# A nanobody against ribosomal protein bL21

The target, large ribosomal subunit protein bL21: MYAVFQSGGKQHRVSEGQVVRLEKLEKATGETVEFDSVLMVVNGEDVKIGAPVVTGAKVVAEVVAQGRGDKIKIVKFRRRKHSRKQQGHRQWFTEVKITGIQA

The starting binder, a 126-residue nanobody: QVQLVESGGGLVQAGDSLRLSCAASGRSIVFLTDGWFRQALGKEREFVAVIGLLTGETYYTDSVKGRFTISRDNAKNTVYLQMNSLKPEDTAVYYCARSDDVLNTEEEIRTGWKYWGQGTQVTVSS

The two are predicted to dock like this:
Amino acid sequence: MYAVFQSGGKQHRVSEGQVVRLEKLEKATGETVEFDSVLMVVNGEDVKIGAPVVTGAKVVAEVVAQGRGDKIKIVKFRRRKHSRKQQGHRQWFTEVKITGIQA
Amino acid sequence: QVQLVESGGGLVQAGDSLRLSCAASGRSIVFLTDGWFRQALGKEREFVAVIGLLTGETYYTDSVKGRFTISRDNAKNTVYLQMNSLKPEDTAVYYCARSDDVLNTEEEIRTGWKYWGQGTQVTVSS
Repeated sequence: MYAVFQSGGKQHRVSEGQVVRLEKLEKATGETVEFDSVLMVVNGEDVKIGAPVVTGAKVVAEVVAQGRGDKIKIVKFRRRKHSRKQQGHRQWFTEVKITGIQA
Repeated sequence: QVQLVESGGGLVQAGDSLRLSCAASGRSIVFLTDGWFRQALGKEREFVAVIGLLTGETYYTDSVKGRFTISRDNAKNTVYLQMNSLKPEDTAVYYCARSDDVLNTEEEIRTGWKYWGQGTQVTVSS
């Protein structure tokens, strides 16, 4: 089972138990966070694709670290006039452990 | 496992159009990102176009903008490249590439492809 959710202008494909780096969140290490901007949930042959979000779906995670990473250049697939939203080019990240996917 | 098969290549004249198709068979996979690459004789493989499943947004290399259109038929699990106003410099082997992950960065677009087709030849004569 996996989900795709949006955080910090990026999409993340995740499964329970996975550690993922996100754009910085203002949360303390050990704190639980929930993401309701879930774009897709796949459970075997059951595929739920949102329009744009899957209603009632959540990704639940625990903050495991705050840190500073290398600079990256994000490819924006939006219309060209709209794709310039590189917000301050933050080097900071939040690592979270995915503790559950509610579909 | 998963097999990708390109079709629609051939020999055409400058100014003509072609439509490439890339069908998937084998194990059922949700492809989150689809793209086309090309390799001219004696050159490195280069990026052409990419489309994301969830937003449908596209991105193209500069030399094909306004001439090529990437699209996807979700029911057929097939990705297409409509190539209009073809030029001799478009002559290459065209490869479809597909990923079961989202590709967010330039590096991921360059290196993050898990499934590749065998390629189809496009030759544009002047």

The site spans two parts of the target. Its strands offer nonpolar side chains (Val4, Leu39, Met40, Val47) and polar ones (Lys10, Gln11, Arg13), while a loop from Ile72 to Arg79 mixes positive charges with Val75 and Phe77. The binder's CDR1 lies against Met40 and Val47, its CDR2 reaches both strands and loop, and its CDR3 meets Lys10, Gln11, Arg13 and the loop.

Every structure and every effect of a swap described here is a computed prediction, not a measurement. Each design is made from, and compared with, the best one so far, called the template. Numbering runs sequentially along each chain and follows no antibody scheme. Swaps are always in the binder.

Design 1. Glu57→Met/Asp101→Tyr. Glu57, in CDR2, rests against the target's Phe77 and Arg78, and Asp101, in CDR3, against its Arg13. The modelled interface deteriorates sharply, and no reliable binding position emerges. Removing two acids beside arginines may cost favorable electrostatics, or tyrosine may be too bulky; the two swaps cannot be separated.

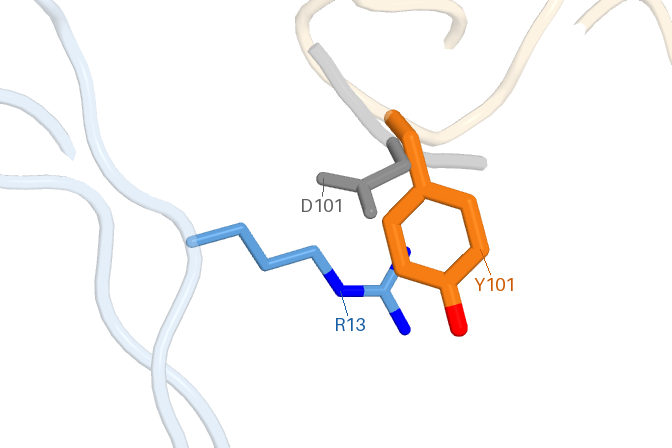
Asp101→Tyr beside the target's Arg13, with the old side chain gray, the new one orange and target residues blue. Only one of the repeated predictions is pictured each time, with dashes for its possible hydrogen bonds; the text follows the consensus of the predictions, so the two can differ.

Design 2. Leu54→Glu/Asp100→Glu. Leu54 sits on the target's Val4, Leu39 and Met40, while Asp100 holds its Arg13 through a salt bridge and a backbone hydrogen bond. The result is a much poorer modelled interface, with the binder's placement uncertain. A charge on that nonpolar patch is a likely cause, though the longer acid at 100 could also contribute.

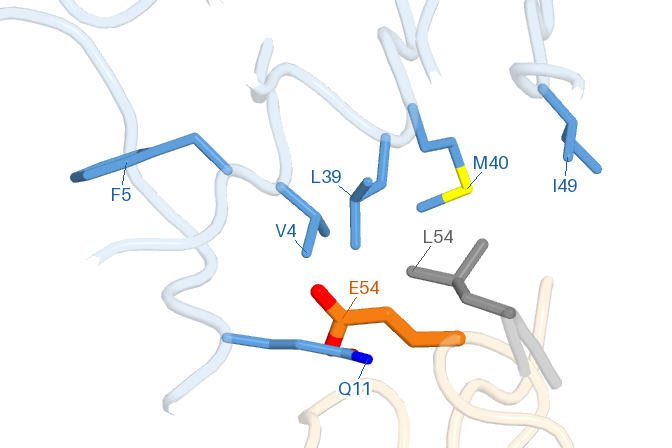
Leu54→Glu, laid onto the template's pose, near the target's Val4, Leu39 and Met40.

Design 3. Asn104→Tyr/Thr105→Asp. Asn104 lies against the target's Lys10 and hydrogen-bonds to the backbones of Gln11 and Val75; Thr105 only grazes Lys10 and Lys73 to Val75. The modelled interface deteriorates greatly, leaving no dependable pose. Asparagine's small amide links the target's strand to its loop, a fit that tyrosine probably cannot copy, although Asp105 may share the blame.

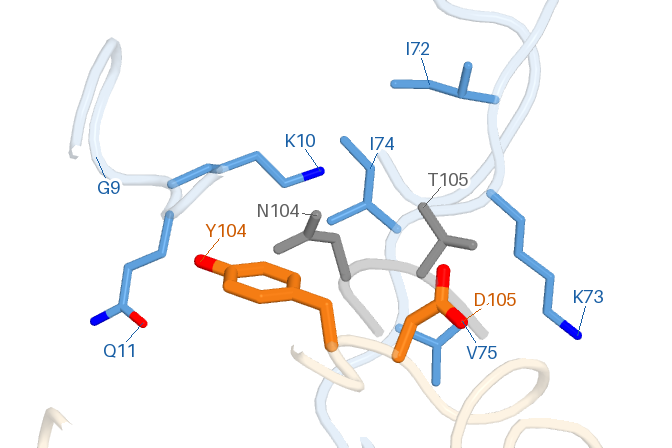
Asn104→Tyr/Thr105→Asp among the target's Lys10, Gln11, Lys73 and Val75.

Design 4. Leu32→Trp. This CDR1 leucine leans on the target's Met40. The one swap makes the modelled interface far worse, and the binder finds no convincing position. Tryptophan is also hydrophobic, so its size and rigid shape are the likely problem.

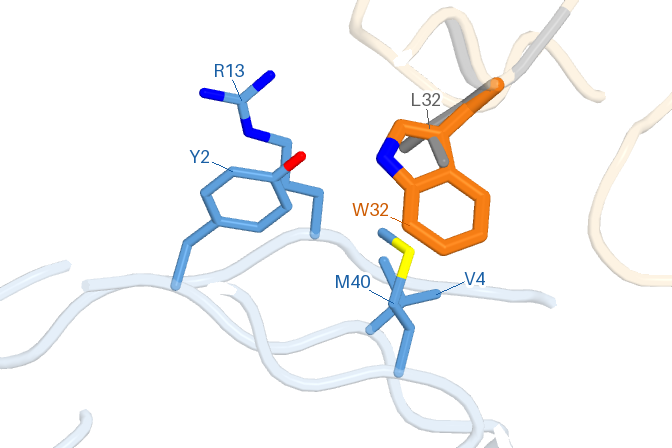
Leu32→Trp, overlaid on the template's pose, with the target's Tyr2, Val4, Arg13 and Met40.

Design 5. Ser28→Arg/Leu54→Gln. Ser28, in CDR1, has no consistent contact, whereas Leu54 covers the target's Val4, Leu39 and Met40. A large deterioration of the modelled interface follows, with no trustworthy pose. Suspicion falls on position 54, where even an uncharged polar group would suit the patch poorly, but Arg28 is not ruled out.

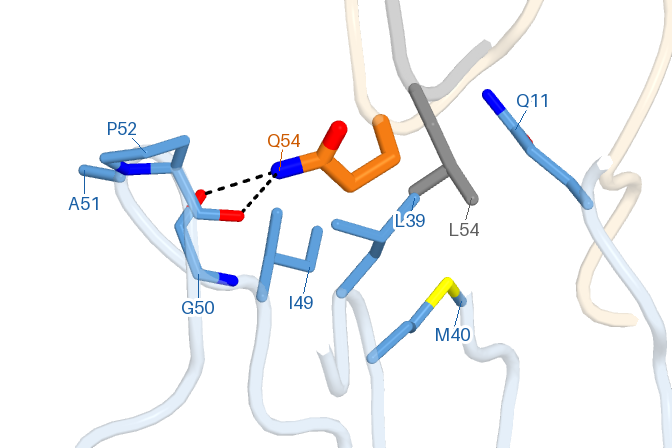
Leu54→Gln near the target's Gln11, Leu39, Met40 and Ile49.

Design 6. Thr105→Val/Glu106→Asp. Thr105 brushes the target, and Glu106 lies along its Lys73 and Val75, forming a salt bridge with the lysine. The modelled interface holds about level. The binder shifts, and neither new residue keeps a regular contact. That salt bridge therefore seems dispensable, perhaps because the shift compensates.

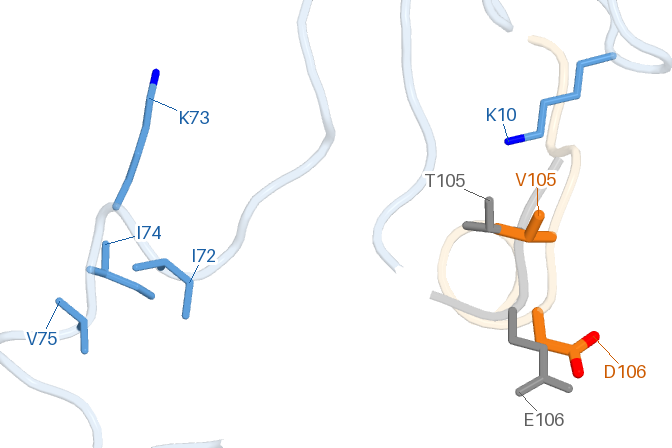
Thr105→Val/Glu106→Asp beside the target's Lys10, Lys73 and Val75.

Design 7. Tyr59→Arg. The CDR2 tyrosine lies on Val75 and Phe77 of the target's loop. There is little change in the modelled interface. Arg59 makes no lasting contact and the pose moves, which suggests that the ring's packing is not essential.

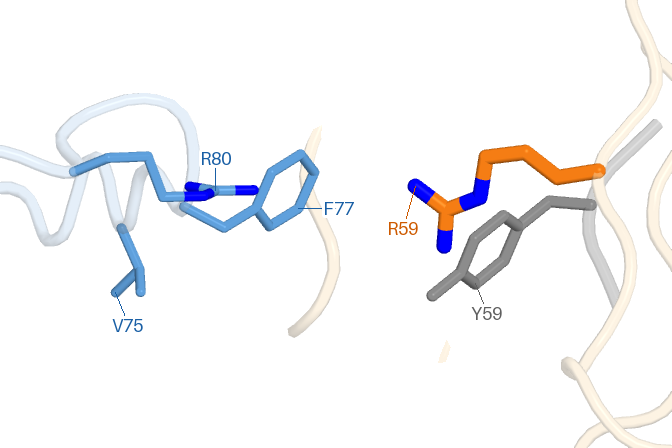
Tyr59→Arg with the target's Val75, Phe77 and Arg80.

Design 8. Thr58→Ala/Asp100→Tyr. Thr58 just reaches the target's Phe77, and Asp100 pairs with its Arg13. The modelled interface deteriorates. Ala58 loses touch with the target, and Tyr100 keeps the backbone hydrogen bond but cannot form the salt bridge. The binder's Asp101 switches from packing against Arg13 to forming a salt bridge with it, which may soften the loss without repairing it.

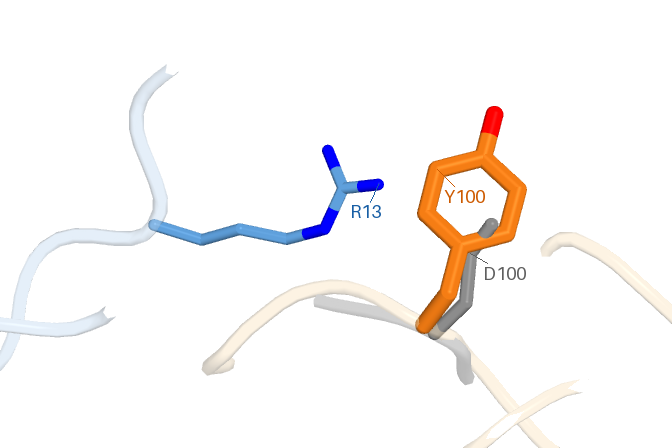
Asp100→Tyr next to the target's Arg13.

Design 9. Tyr59→Leu/Asp101→Asn. Tyr59 contacts the target's Val75 and Phe77, and Asp101 its Arg13. The modelled interface is essentially unchanged. Leu59 only skims its two partners, while Asn101 still rests on Arg13. Position 59 again looks tolerant, and position 101 apparently can do without a charge when the side chain keeps its size.

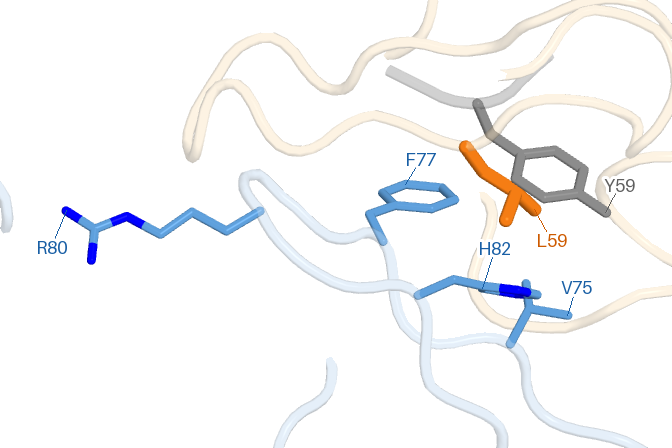
Tyr59→Leu near the target's Val75, Phe77, Arg80 and His82.

Design 10. Leu54→Gly. This removes the side chain that covers the target's Val4, Leu39 and Met40. The outcome is a poorer modelled interface, with Gly54 hardly reaching Leu39. The binder's Leu53 and Thr55 move onto Met40 and Leu39 respectively, but Val30 leaves Met40 and Asp101 stops packing on Arg13. As a lone swap, this shows that the leucine matters, probably by filling the patch better than its neighbors can.

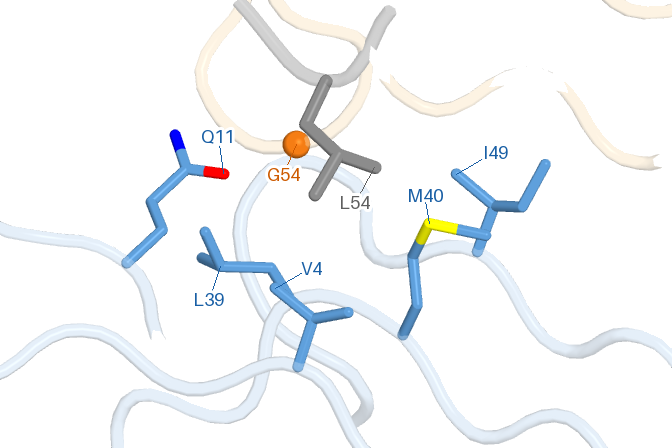
Leu54→Gly over the target's Val4, Leu39, Met40 and Ile49.

Design 11. Leu32→Gln. A polar side chain of similar size replaces the leucine on the target's Met40. The modelled interface deteriorates steeply, and the pose becomes unreliable. Taken with design 4, this suggests that position 32 needs both nonpolar character and modest size.

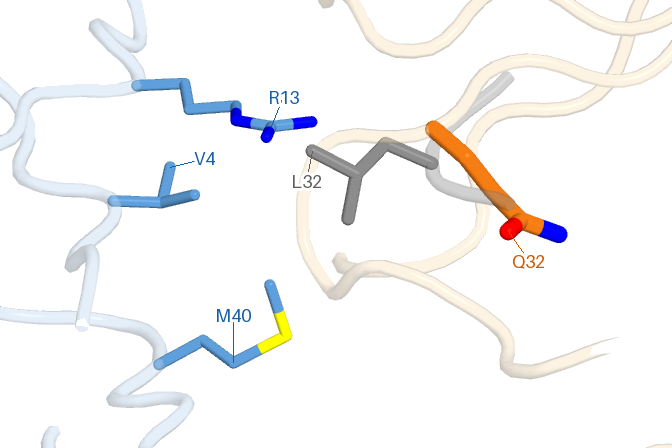
Leu32→Gln, placed on the template's pose, with the target's Val4, Arg13 and Met40.

Design 12. Asp101→Trp. The aspartate rests against the target's Arg13. With tryptophan, the modelled interface is much worse and the binder has no well-defined placement. Since asparagine is tolerated in design 9, bulk is a likelier cause than lost charge, and it may also account for design 1.

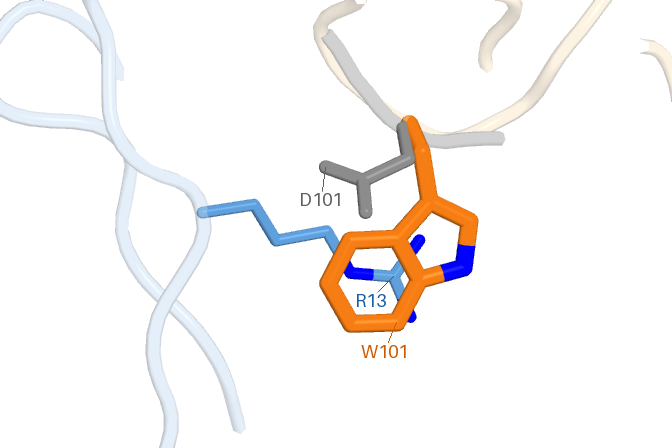
Asp101→Trp beside the target's Arg13.

Design 13. Leu54→Tyr/Leu103→Phe. Leu54 occupies the target's Val4, Leu39 and Met40 patch, and Leu103, in CDR3, grazes its Phe77. Here the modelled interface deteriorates severely, with no credible pose. Either ring could be too large, though the result agrees with the other swaps at 54 in favoring leucine.

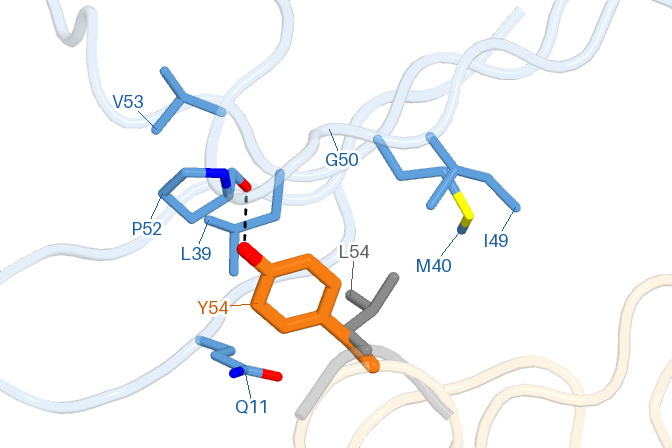
Leu54→Tyr near the target's Gln11, Leu39, Met40 and Ile49.

Design 14. Glu57→Asp/Leu103→Ile. Glu57 touches the target's Phe77 and Arg78, and Leu103 has only faint contact with Phe77. The modelled interface improves, and this design becomes the template. Asp57 keeps Phe77 but lets go of Arg78, Ile103 remains a marginal contact, and the binder's Ile109 now meets Val75. These conservative swaps may let the binder settle better against the target's loop, but neither can be credited alone.

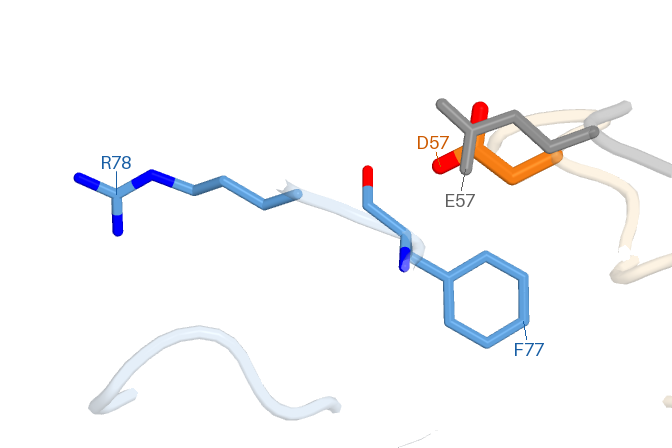
Glu57→Asp with the target's Phe77 and Arg78.

Design 15. Val30→Ile. The CDR1 valine sits on the target's Met40 and Val47. Adding one carbon improves the modelled interface, so Ile30 joins Asp57 and Ile103 in the template. Isoleucine keeps the same partners and probably fills the space between them more fully. Farther away, the binder's Thr58 gains a backbone-to-backbone hydrogen bond with the target's Arg78.

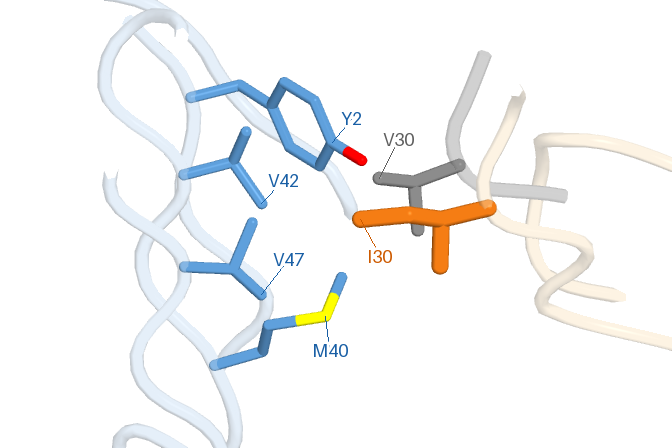
Val30→Ile among the target's Tyr2, Met40, Val42 and Val47.

Design 16. Ser28→Lys/Gly52→Arg. Neither Ser28 nor Gly52, in CDR2, has a regular contact with the target. The modelled interface improves, and both swaps are carried forward. Lys28 stays out of contact, but Arg52 packs against the target's Gln11 and Phe77. The binder's Thr55 gains a hydrogen bond to Gln11, while Asp101 loosens from Arg13. Arg52 is the likelier contributor because it spans strand and loop, although it is not tested alone.

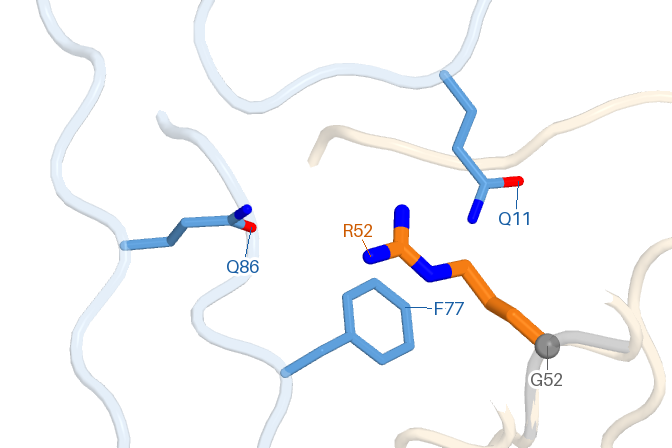
Gly52→Arg with the target's Gln11, Phe77 and Gln86.

Design 17. Arg52→Lys/Thr58→Arg. Arg52 lies against the target's Gln11 and Phe77, and Thr58 bonds through its backbone to Arg78. The modelled interface deteriorates by a wide margin. Lys52 scarcely reaches Gln11, and Arg58 has no stable contact. Also lost are the binder's Thr55 hydrogen bond to Gln11, its Glu106 backbone bond to Lys73 and its Ile109 contact with Val75. Lysine keeps the charge but may lack the flat group needed against Phe77, and Arg58 could be repelled by the basic loop.

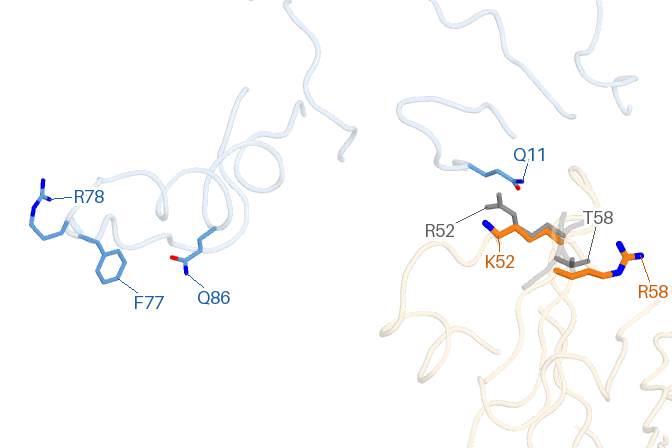
Arg52→Lys/Thr58→Arg near the target's Gln11, Phe77, Arg78 and Gln86.

Design 18. Arg52→Lys/Asp101→Tyr. Arg52 spans the target's Gln11 and Phe77, while Asp101 now only brushes its Arg13. The swaps leave the modelled interface far worse, and the pose shifts. Lys52 again makes only slight contact with Gln11. The binder's Tyr101 and Leu32 pack on Arg13, but its Val50 and Asp57 leave Phe77 and Thr58 loses its bond to Arg78. The binder seems to give up its hold on the loop, and either swap could be responsible.

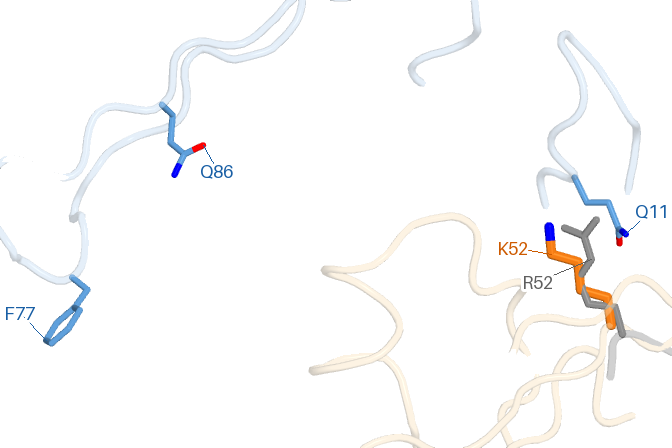
Arg52→Lys with the target's Gln11, Phe77 and Gln86.

The best overall is design 16, which carries Ser28→Lys/Val30→Ile/Gly52→Arg/Glu57→Asp/Leu103→Ile. Its modelled interface is confidently predicted and far better than the starting one.

Its sequence: QVQLVESGGGLVQAGDSLRLSCAASGRKIIFLTDGWFRQALGKEREFVAVIRLLTGDTYYTDSVKGRFTISRDNAKNTVYLQMNSLKPEDTAVYYCARSDDVINTEEEIRTGWKYWGQGTQVTVSS

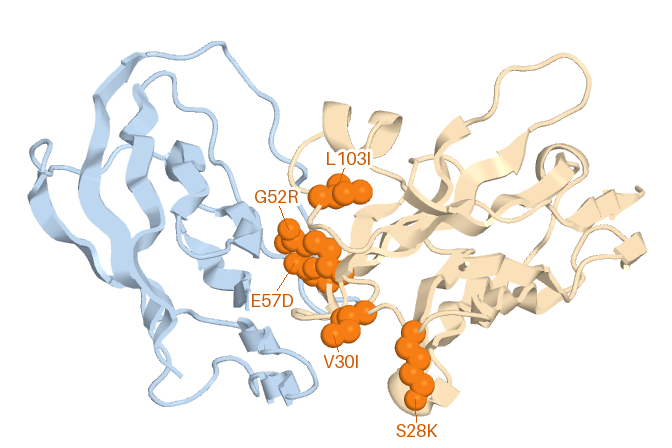
The whole final complex, with the target pale blue, the binder pale orange and the side chains that differ from the start as orange spheres.

On the target's nonpolar patch of Val4, Leu39, Met40 and Val47, the predictions favor medium-sized aliphatic side chains: Ile30, Leu32 and Leu54 in the binder. Between the target's Gln11 and Phe77 they favor Arg52, supported by a hydrogen bond from Thr55 to Gln11. In CDR3 they favor Asp100 paired with the target's Arg13, a small residue at 101, and Asn104 bonding to the backbones of Gln11 and Val75. The support for Arg52, Asp100 and Asn104 comes only from paired swaps.

Along the target's loop, the best design packs Val50 and Asp57 on Phe77 and Ile109 on Val75, with backbone hydrogen bonds from Thr58 to Arg78 and from Glu106 to Lys73. Position 59 and the Glu106 salt bridge appear less important. The predictions argue against polar or aromatic residues at 32 and 54, glycine at 54, large rings at 100, 101 and 104, and lysine in place of Arg52.